Engineer: The target is a histidine phosphatase family protein from Microbacteriaceae.

Its sequence is: MTQLTLVRHGQTDWNAARRIQGASDIPLNDTGRSQARAAARILGEREWDAVVASPLQRAYETGAVIARGLGLDEPLVVPGLAERAYGEAEGMTADDLRALFPGGIEGERIPGCETRAEVVARATEALLEVAERFPDQRVIVATHGAVIGSLLRALSEDALPPQGITVGNGSRHDFAIVDGALRIVAFDDSGDVVVVDADLDDVLSPTAP

The starting minibinder is: MSELDREFEEFMQKLYPIMDESIEKFMELAREYFRSRGVELSEEEEADLLEGFRMALVKVIKELKAEYEKLKQ

Co-folded model of the target and the binder:
Amino acid sequence: MTQLTLVRHGQTDWNAARRIQGASDIPLNDTGRSQARAAARILGEREWDAVVASPLQRAYETGAVIARGLGLDEPLVVPGLAERAYGEAEGMTADDLRALFPGGIEGERIPGCETRAEVVARATEALLEVAERFPDQRVIVATHGAVIGSLLRALSEDALPPQGITVGNGSRHDFAIVDGALRIVAFDDSGDVVVVDADLDDVLSPTAP
Amino acid sequence: MSELDREFEEFMQKLYPIMDESIEKFMELAREYFRSRGVELSEEEEADLLEGFRMALVKVIKELKAEYEKLKQ
Repeated sequence: MTQLTLVRHGQTDWNAARRIQGASDIPLNDTGRSQARAAARILGEREWDAVVASPLQRAYETGAVIARGLGLDEPLVVPGLAERAYGEAEGMTADDLRALFPGGIEGERIPGCETRAEVVARATEALLEVAERFPDQRVIVATHGAVIGSLLRALSEDALPPQGITVGNGSRHDFAIVDGALRIVAFDDSGDVVVVDADLDDVLSPTAP
Repeated sequence: MSELDREFEEFMQKLYPIMDESIEKFMELAREYFRSRGVELSEEEEADLLEGFRMALVKVIKELKAEYEKLKQ
């Protein structure tokens, strides 16, 4: 089975300004590069075979920083790992949305905005393709908050992430492909690892011979 | 937050309720007009009108923010 650790990219200036990014190609800021280096150090406690990344520069650069820190090849770009497109909501703050789209992202027609289901479908397909490319290997996947959050929701029937918990910049979330299906192993709850599947977590242990 | 950032935020906070009220008034007026002509707008027709009006306001917000960013440079 292929092990997939999904990493949310480091901070950008739009994260700091609380602006929706989506498909807008905003670069990492200095904090974001520091977060990527910190992620590389934590990931270095385990062994890895490859890094793959979203085509958006904030995620690709996060993956590249991690790959360099671990002595791995540059990330393989996987288009299906791009962030959820938010269309005309891109660049907006919470106040903009409240004024113009009071039903929120999920309750309003926003031109160019993907549904969560669309994101889950393309991201799952992309991760299955990664597993075919890297069978029985350990792969770091540099991607985005809405991708990780939508996968957690879909695979847990909306139980995860717990209410009030967000997918933080530089956070790491363990998944696995088991019998051709994506499964949650563990996720990052603000720096605390929460094990979801203890049997898979034991098999995928970083210290396993 | 800079003085310029604070002043822009204050402007936006005054603008938001105007935009929200304008959306409500536009939709009310449109429904009233068509009903007076014996027409009940379908859910899709209402959604199209609402989307069109909202997109004009979205364009205004984006242009205001672009002008604000020029002032910061």

Analyst: Every structure and outcome here is a model's prediction, plausible but not verified by measurement.

Engineer: Is K65Y in the binder an upgrade?

Analyst: No, it is predicted to be a large downgrade. K65, on the binder's second helix, forms a salt bridge with target D96. With tyrosine there, the model cannot place the binder reliably. Tyrosine has no positive charge to offer the aspartate, which may be the cause. The starting design remains the parent sequence.

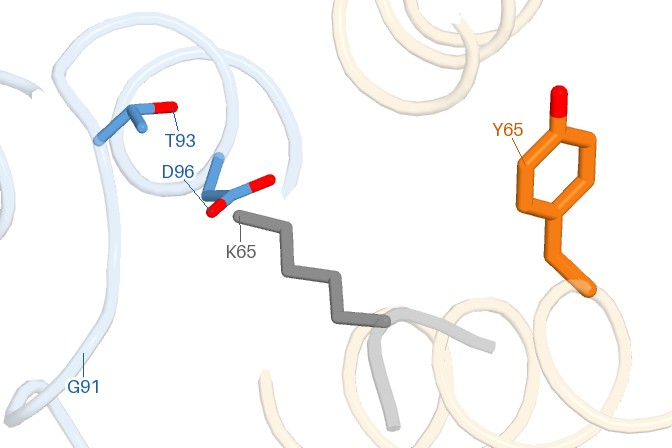
K65Y is laid onto the parent's pose, with the old side chain gray, the new one orange, and target G91, T93 and D96 blue. The close-ups each come from a single predicted structure, whose polar contacts are dashed; the description keeps to bonds found in a majority of the models.

Engineer: What does D48N do to affinity for the target?

Analyst: It leaves predicted affinity about where it is. On the second helix, D48 forms a salt bridge with target R109, and the similarly sized but neutral asparagine makes a hydrogen bond instead. That may suffice because binder E44 and E51 also pair with this arginine. The mutation is not kept.

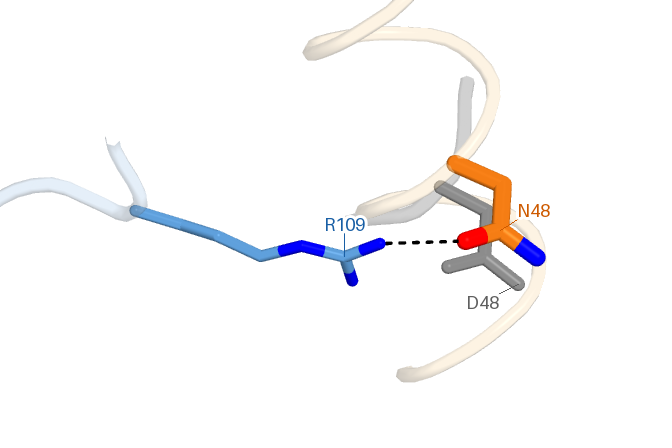
D48N is shown beside target R109.

Engineer: Is binding lost with R54K and V58A together?

Analyst: No, predicted binding is preserved. Both sit on the second helix. Lysine keeps the arginine's hydrogen bond to the target's L100 backbone, its packing against F101 and its salt bridge with E108, and adds packing against L100. Binder V58 rests against target M92, L100 and F101, whereas alanine only grazes M92 and L100. Binder M19 and I23 also lose contact with L100, and binder K65 ends up near the like-charged target R19. The mutations could be individually neutral or could offset each other. The parent sequence stays.

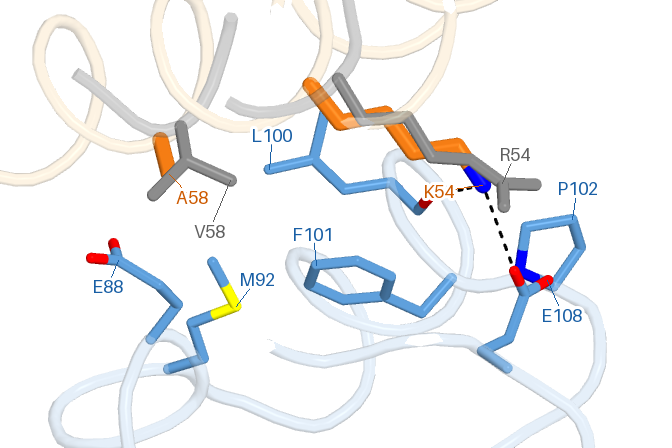
R54K and V58A are shown with target E88, M92, L100, F101, P102 and E108.

Engineer: Can you tell me whether R54Q improves or worsens binding?

Analyst: It greatly improves predicted binding. Glutamine retains the hydrogen bond to the target's L100 backbone and the packing against F101, while the salt bridge with E108 becomes a hydrogen bond. Those contacts alone don't explain the gain, though a neutral amide may be easier than a charge to bury beside hydrophobic residues. This candidate becomes the parent sequence.

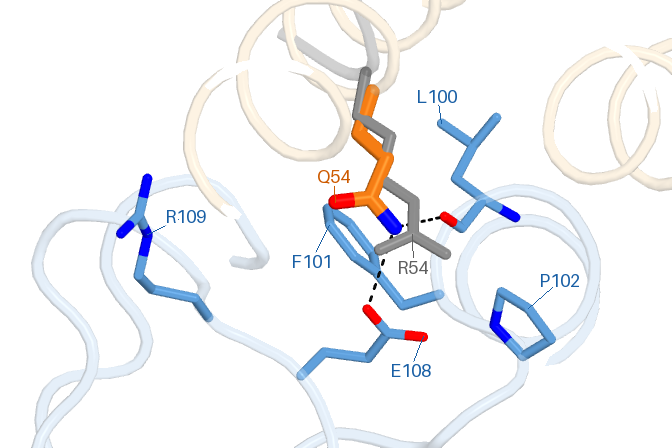
R54Q is shown with target L100, F101, P102, E108 and R109.

Engineer: With Q54 in place, is D48N an upgrade?

Analyst: No, the prediction is more of a sidegrade. Again the salt bridge with target R109 becomes a hydrogen bond, suggesting that a polar partner is enough in either background. The parent sequence keeps D48.

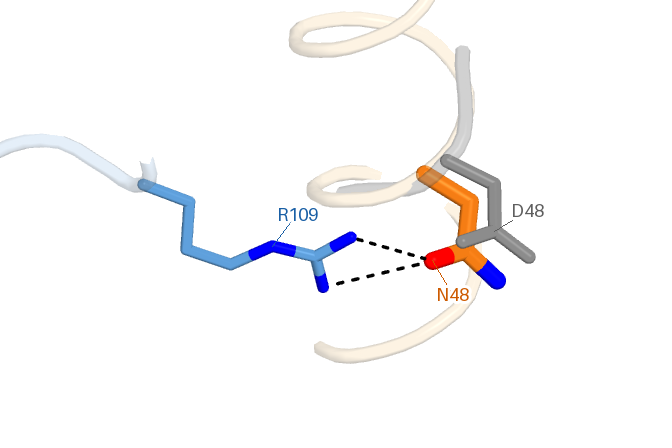
D48N is shown with target R109.

Engineer: What does Q54Y do to affinity?

Analyst: It sharply reduces predicted affinity. Glutamine hydrogen-bonds to both the L100 backbone and E108 of the target, whereas the tyrosine candidate has no dependable bound arrangement. A large, rigid ring probably cannot fit there and reproduce those bonds. Q54 stays.

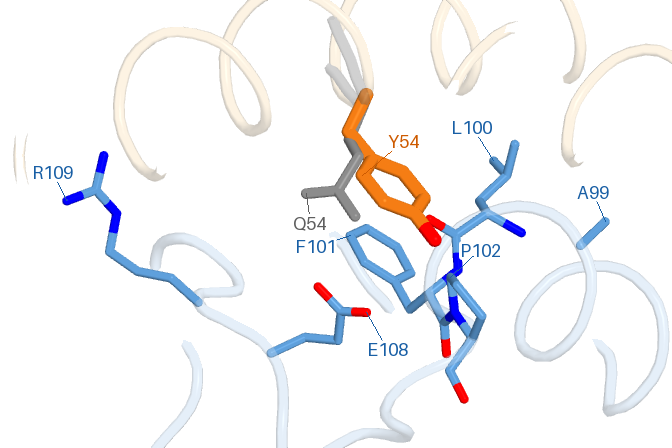
Q54Y is laid onto the parent's pose near target L100, F101, P102 and E108.

Engineer: Is binding lost with L57Y?

Analyst: Yes, modelled binding declines. At this second-helix position, leucine and tyrosine both lie against target L100, but with tyrosine the neighboring binder V58 loses its own contact with L100. The bulkier ring may disturb how the helix sits around that residue. The parent sequence keeps L57.

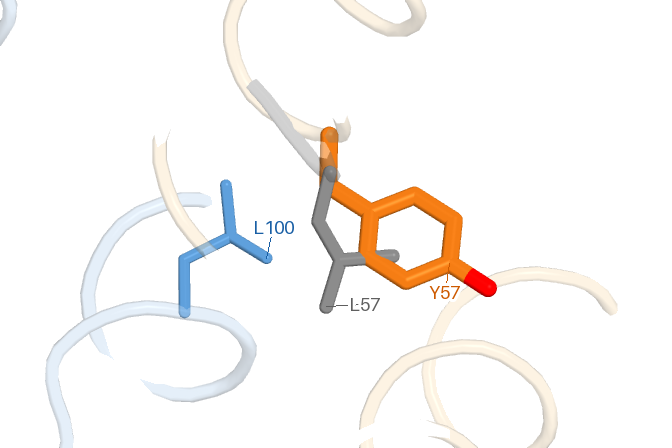
L57Y is shown beside target L100.

Engineer: Does A47M improve or worsen binding?

Analyst: It is predicted to worsen it severely. A47, on the second helix, makes a hydrogen bond through its backbone to target R109. With methionine, the binder's placement becomes uncertain. A longer side chain might crowd the arginine where it meets the binder's acidic residues. The mutation is dropped.

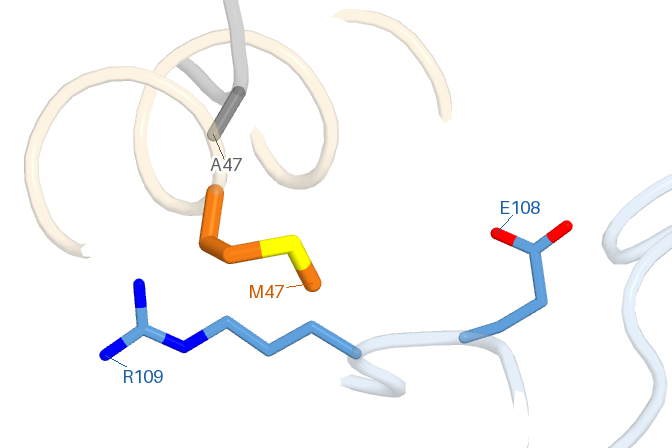
A47M is shown with target E108 and R109.

Engineer: Would K65V be an upgrade?

Analyst: No, a steep downgrade in the model. Valine cannot form the lysine's salt bridge with target D96, and no trustworthy complex emerges. Since small valine and large tyrosine both fare badly, the missing charge is a likelier cause than size. K65 stays.

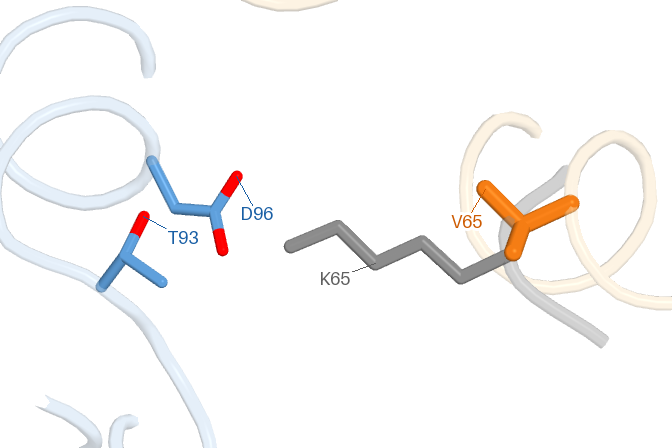
K65V is laid onto the parent's pose near target T93 and D96.

Engineer: How does M12R affect affinity?

Analyst: It lowers expected affinity a great deal. M12, on the binder's first helix, only brushes target D96, yet the arginine candidate cannot be positioned with confidence. So slight a contact doesn't explain the loss. Methionine may help the binder's own helices pack together, a role that suits a charged side chain poorly. The parent sequence is unchanged.

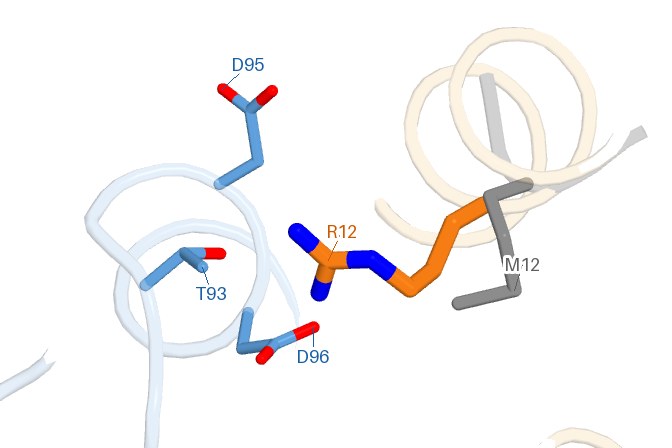
M12R is laid onto the parent's pose near target T93, D95 and D96.

Engineer: Is binding lost with M19W plus A47K?

Analyst: Yes, predicted binding declines. On the first helix, M19 leans on target L100, while on the second, A47 has its backbone hydrogen bond to target R109. Neither replacement holds a consistent contact with the target, and binder V58 also comes away from L100. Tryptophan may be too bulky, and lysine may be repelled by the arginine, but their effects can't be separated. Neither is kept.

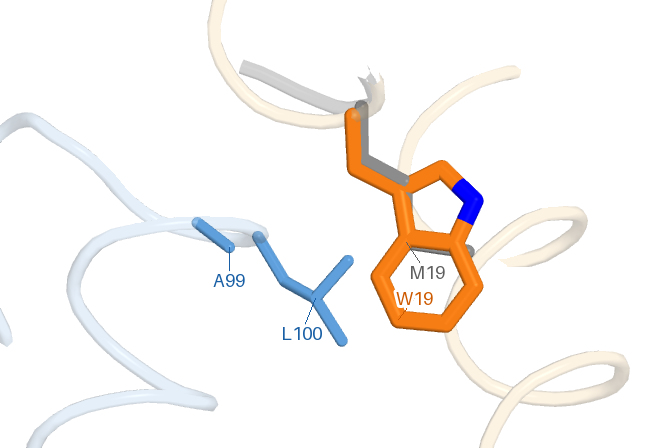
M19W is shown with target A99 and L100.

Engineer: Can you tell me whether E51F with M55I improves or worsens binding?

Analyst: The pair makes computed binding much worse. Both are on the second helix. Phenylalanine still lies against target R109 and P111 but gives up the glutamate's salt bridge with R109. M55 reaches target E88, F101 and P111, whereas the shorter, branched isoleucine reaches only P111.

Elsewhere, binder Q54 loses its hydrogen bond to target E108. Binder K65 gains one to the target's G91 backbone but approaches the like-charged target R19, which forms a new salt bridge with binder E69. This suggests a shifted interface whose gains don't repay its losses. The parent sequence stays.

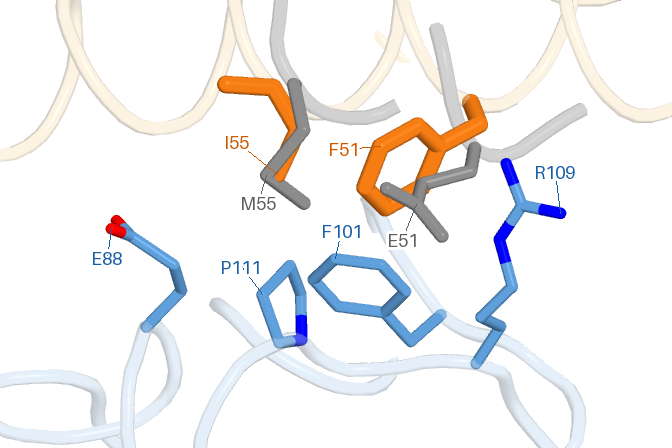
E51F and M55I are shown with target E88, F101, R109 and P111.

Engineer: Is Q54L an upgrade?

Analyst: No, it is a major predicted downgrade, with no convincing bound structure. Leucine is close to glutamine in size, but its side chain cannot hydrogen-bond to the target's L100 backbone or E108. Taken with arginine, lysine and tyrosine, this suggests the position needs a flexible side chain with a polar tip. Q54 is retained.

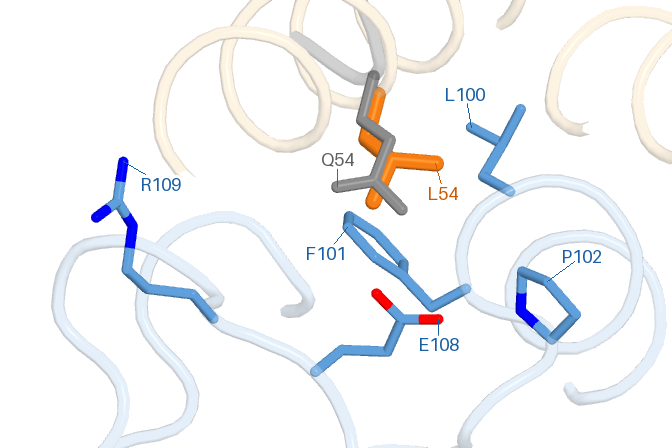
Q54L is laid onto the parent's pose near target L100, F101, P102 and E108.

Engineer: What do M19I and D20I together do to affinity?

Analyst: They raise predicted affinity substantially. On the first helix, M19 contacts target L100, and isoleucine there covers both A99 and L100. D20 only skims target A99 and P102, whereas I20 settles against A99. Binder L57 loosens its contact with L100. Extending a nonpolar surface and removing a charge plausibly suits this hydrophobic patch, though neither mutation can be credited alone. Both enter the parent sequence.

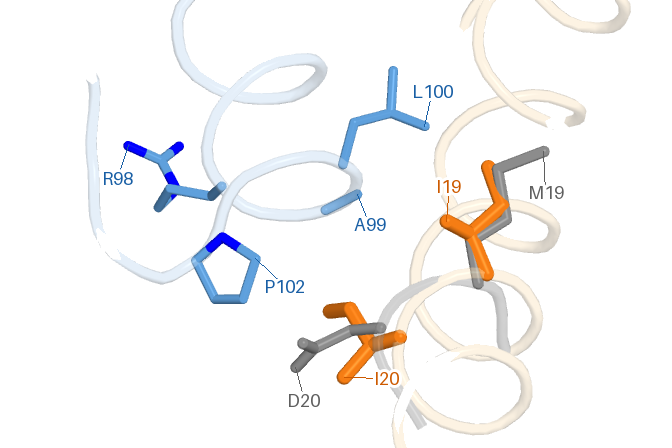
M19I and D20I are shown with target R98, A99, L100 and P102.

Engineer: Is binding lost with I20W and L57K?

Analyst: Yes, modelled binding falls steeply. In the parent, I20 sits against target A99 and L57 lightly touches target L100. With both mutated, the model finds no reliable fit. Tryptophan could be too large, or lysine could put a charge too near the hydrophobic patch, and either or both may be responsible. The candidate is set aside.

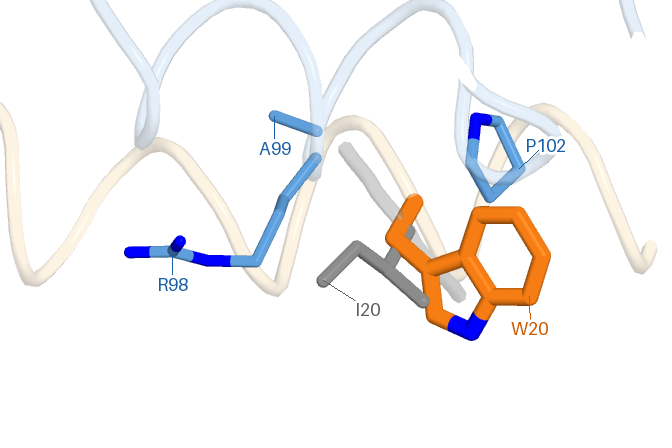
I20W is shown with target R98, A99 and P102.

Engineer: Does M55I with K62H improve or worsen binding?

Analyst: It worsens predicted binding. Isoleucine at 55 keeps contact with target E88 and P111 but loses F101. Further along the second helix, K62 forms a salt bridge with target E88 and a hydrogen bond to its backbone, while the shorter, mostly neutral histidine makes no lasting target contact. Both losses could matter, but no candidate isolates either mutation. The parent sequence stays.

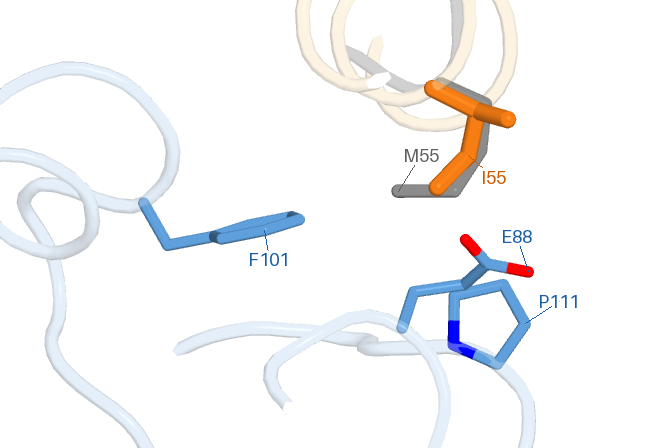
M55I is shown with target E88, F101 and P111.

Engineer: Which candidate is best overall?

Analyst: The one carrying M19I, D20I and R54Q. It is predicted to bind far better than the start, and its interface is modelled with confidence.

Its sequence is: MSELDREFEEFMQKLYPIIIESIEKFMELAREYFRSRGVELSEEEEADLLEGFQMALVKVIKELKAEYEKLKQ

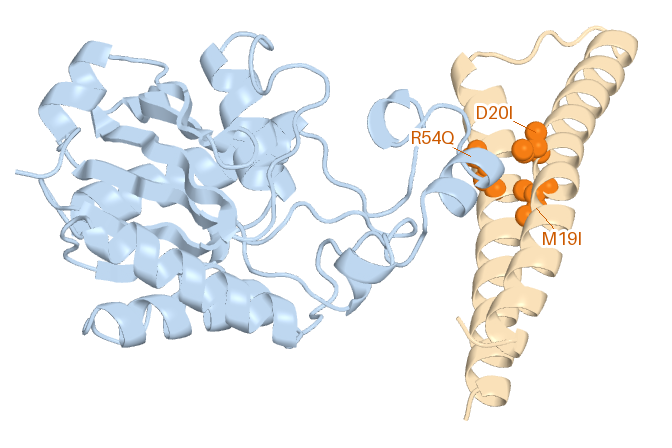
The whole final complex is shown with the target pale blue, the binder pale orange, and the M19I, D20I and R54Q side chains as orange spheres.

Engineer: What does this target want from a binder?

Analyst: The predictions favor a hydrophobic center flanked by matched charges. Binder I19, I20, I23 and V58 cover the target patch of M92, A99, L100 and F101 with modestly sized aliphatic side chains, and binder M55 spans target E88, F101 and P111. At binder position 54, glutamine does best among the residues tried, lying against target F101 while hydrogen-bonding to E108 and the L100 backbone.

Around that center, the predictions favor binder K65 facing target D96 and, on evidence from paired mutations only, K62 facing target E88 and E51 facing target R109. Binder E44 and D48 also meet R109, although asparagine serves about as well at 48. Binder Q13 and Y16 hydrogen-bond to target D95 and D96 respectively, but no candidate tests them.

On the binder, the predictions argue against removing the charge at 65, placing leucine or tyrosine at 54, enlarging A47, or putting tyrosine at 57 or arginine at 12. Tryptophan at 19 or 20, isoleucine at 55 and lysine at 57 appear only in pairs that fare worse, so they are suspect with less certainty.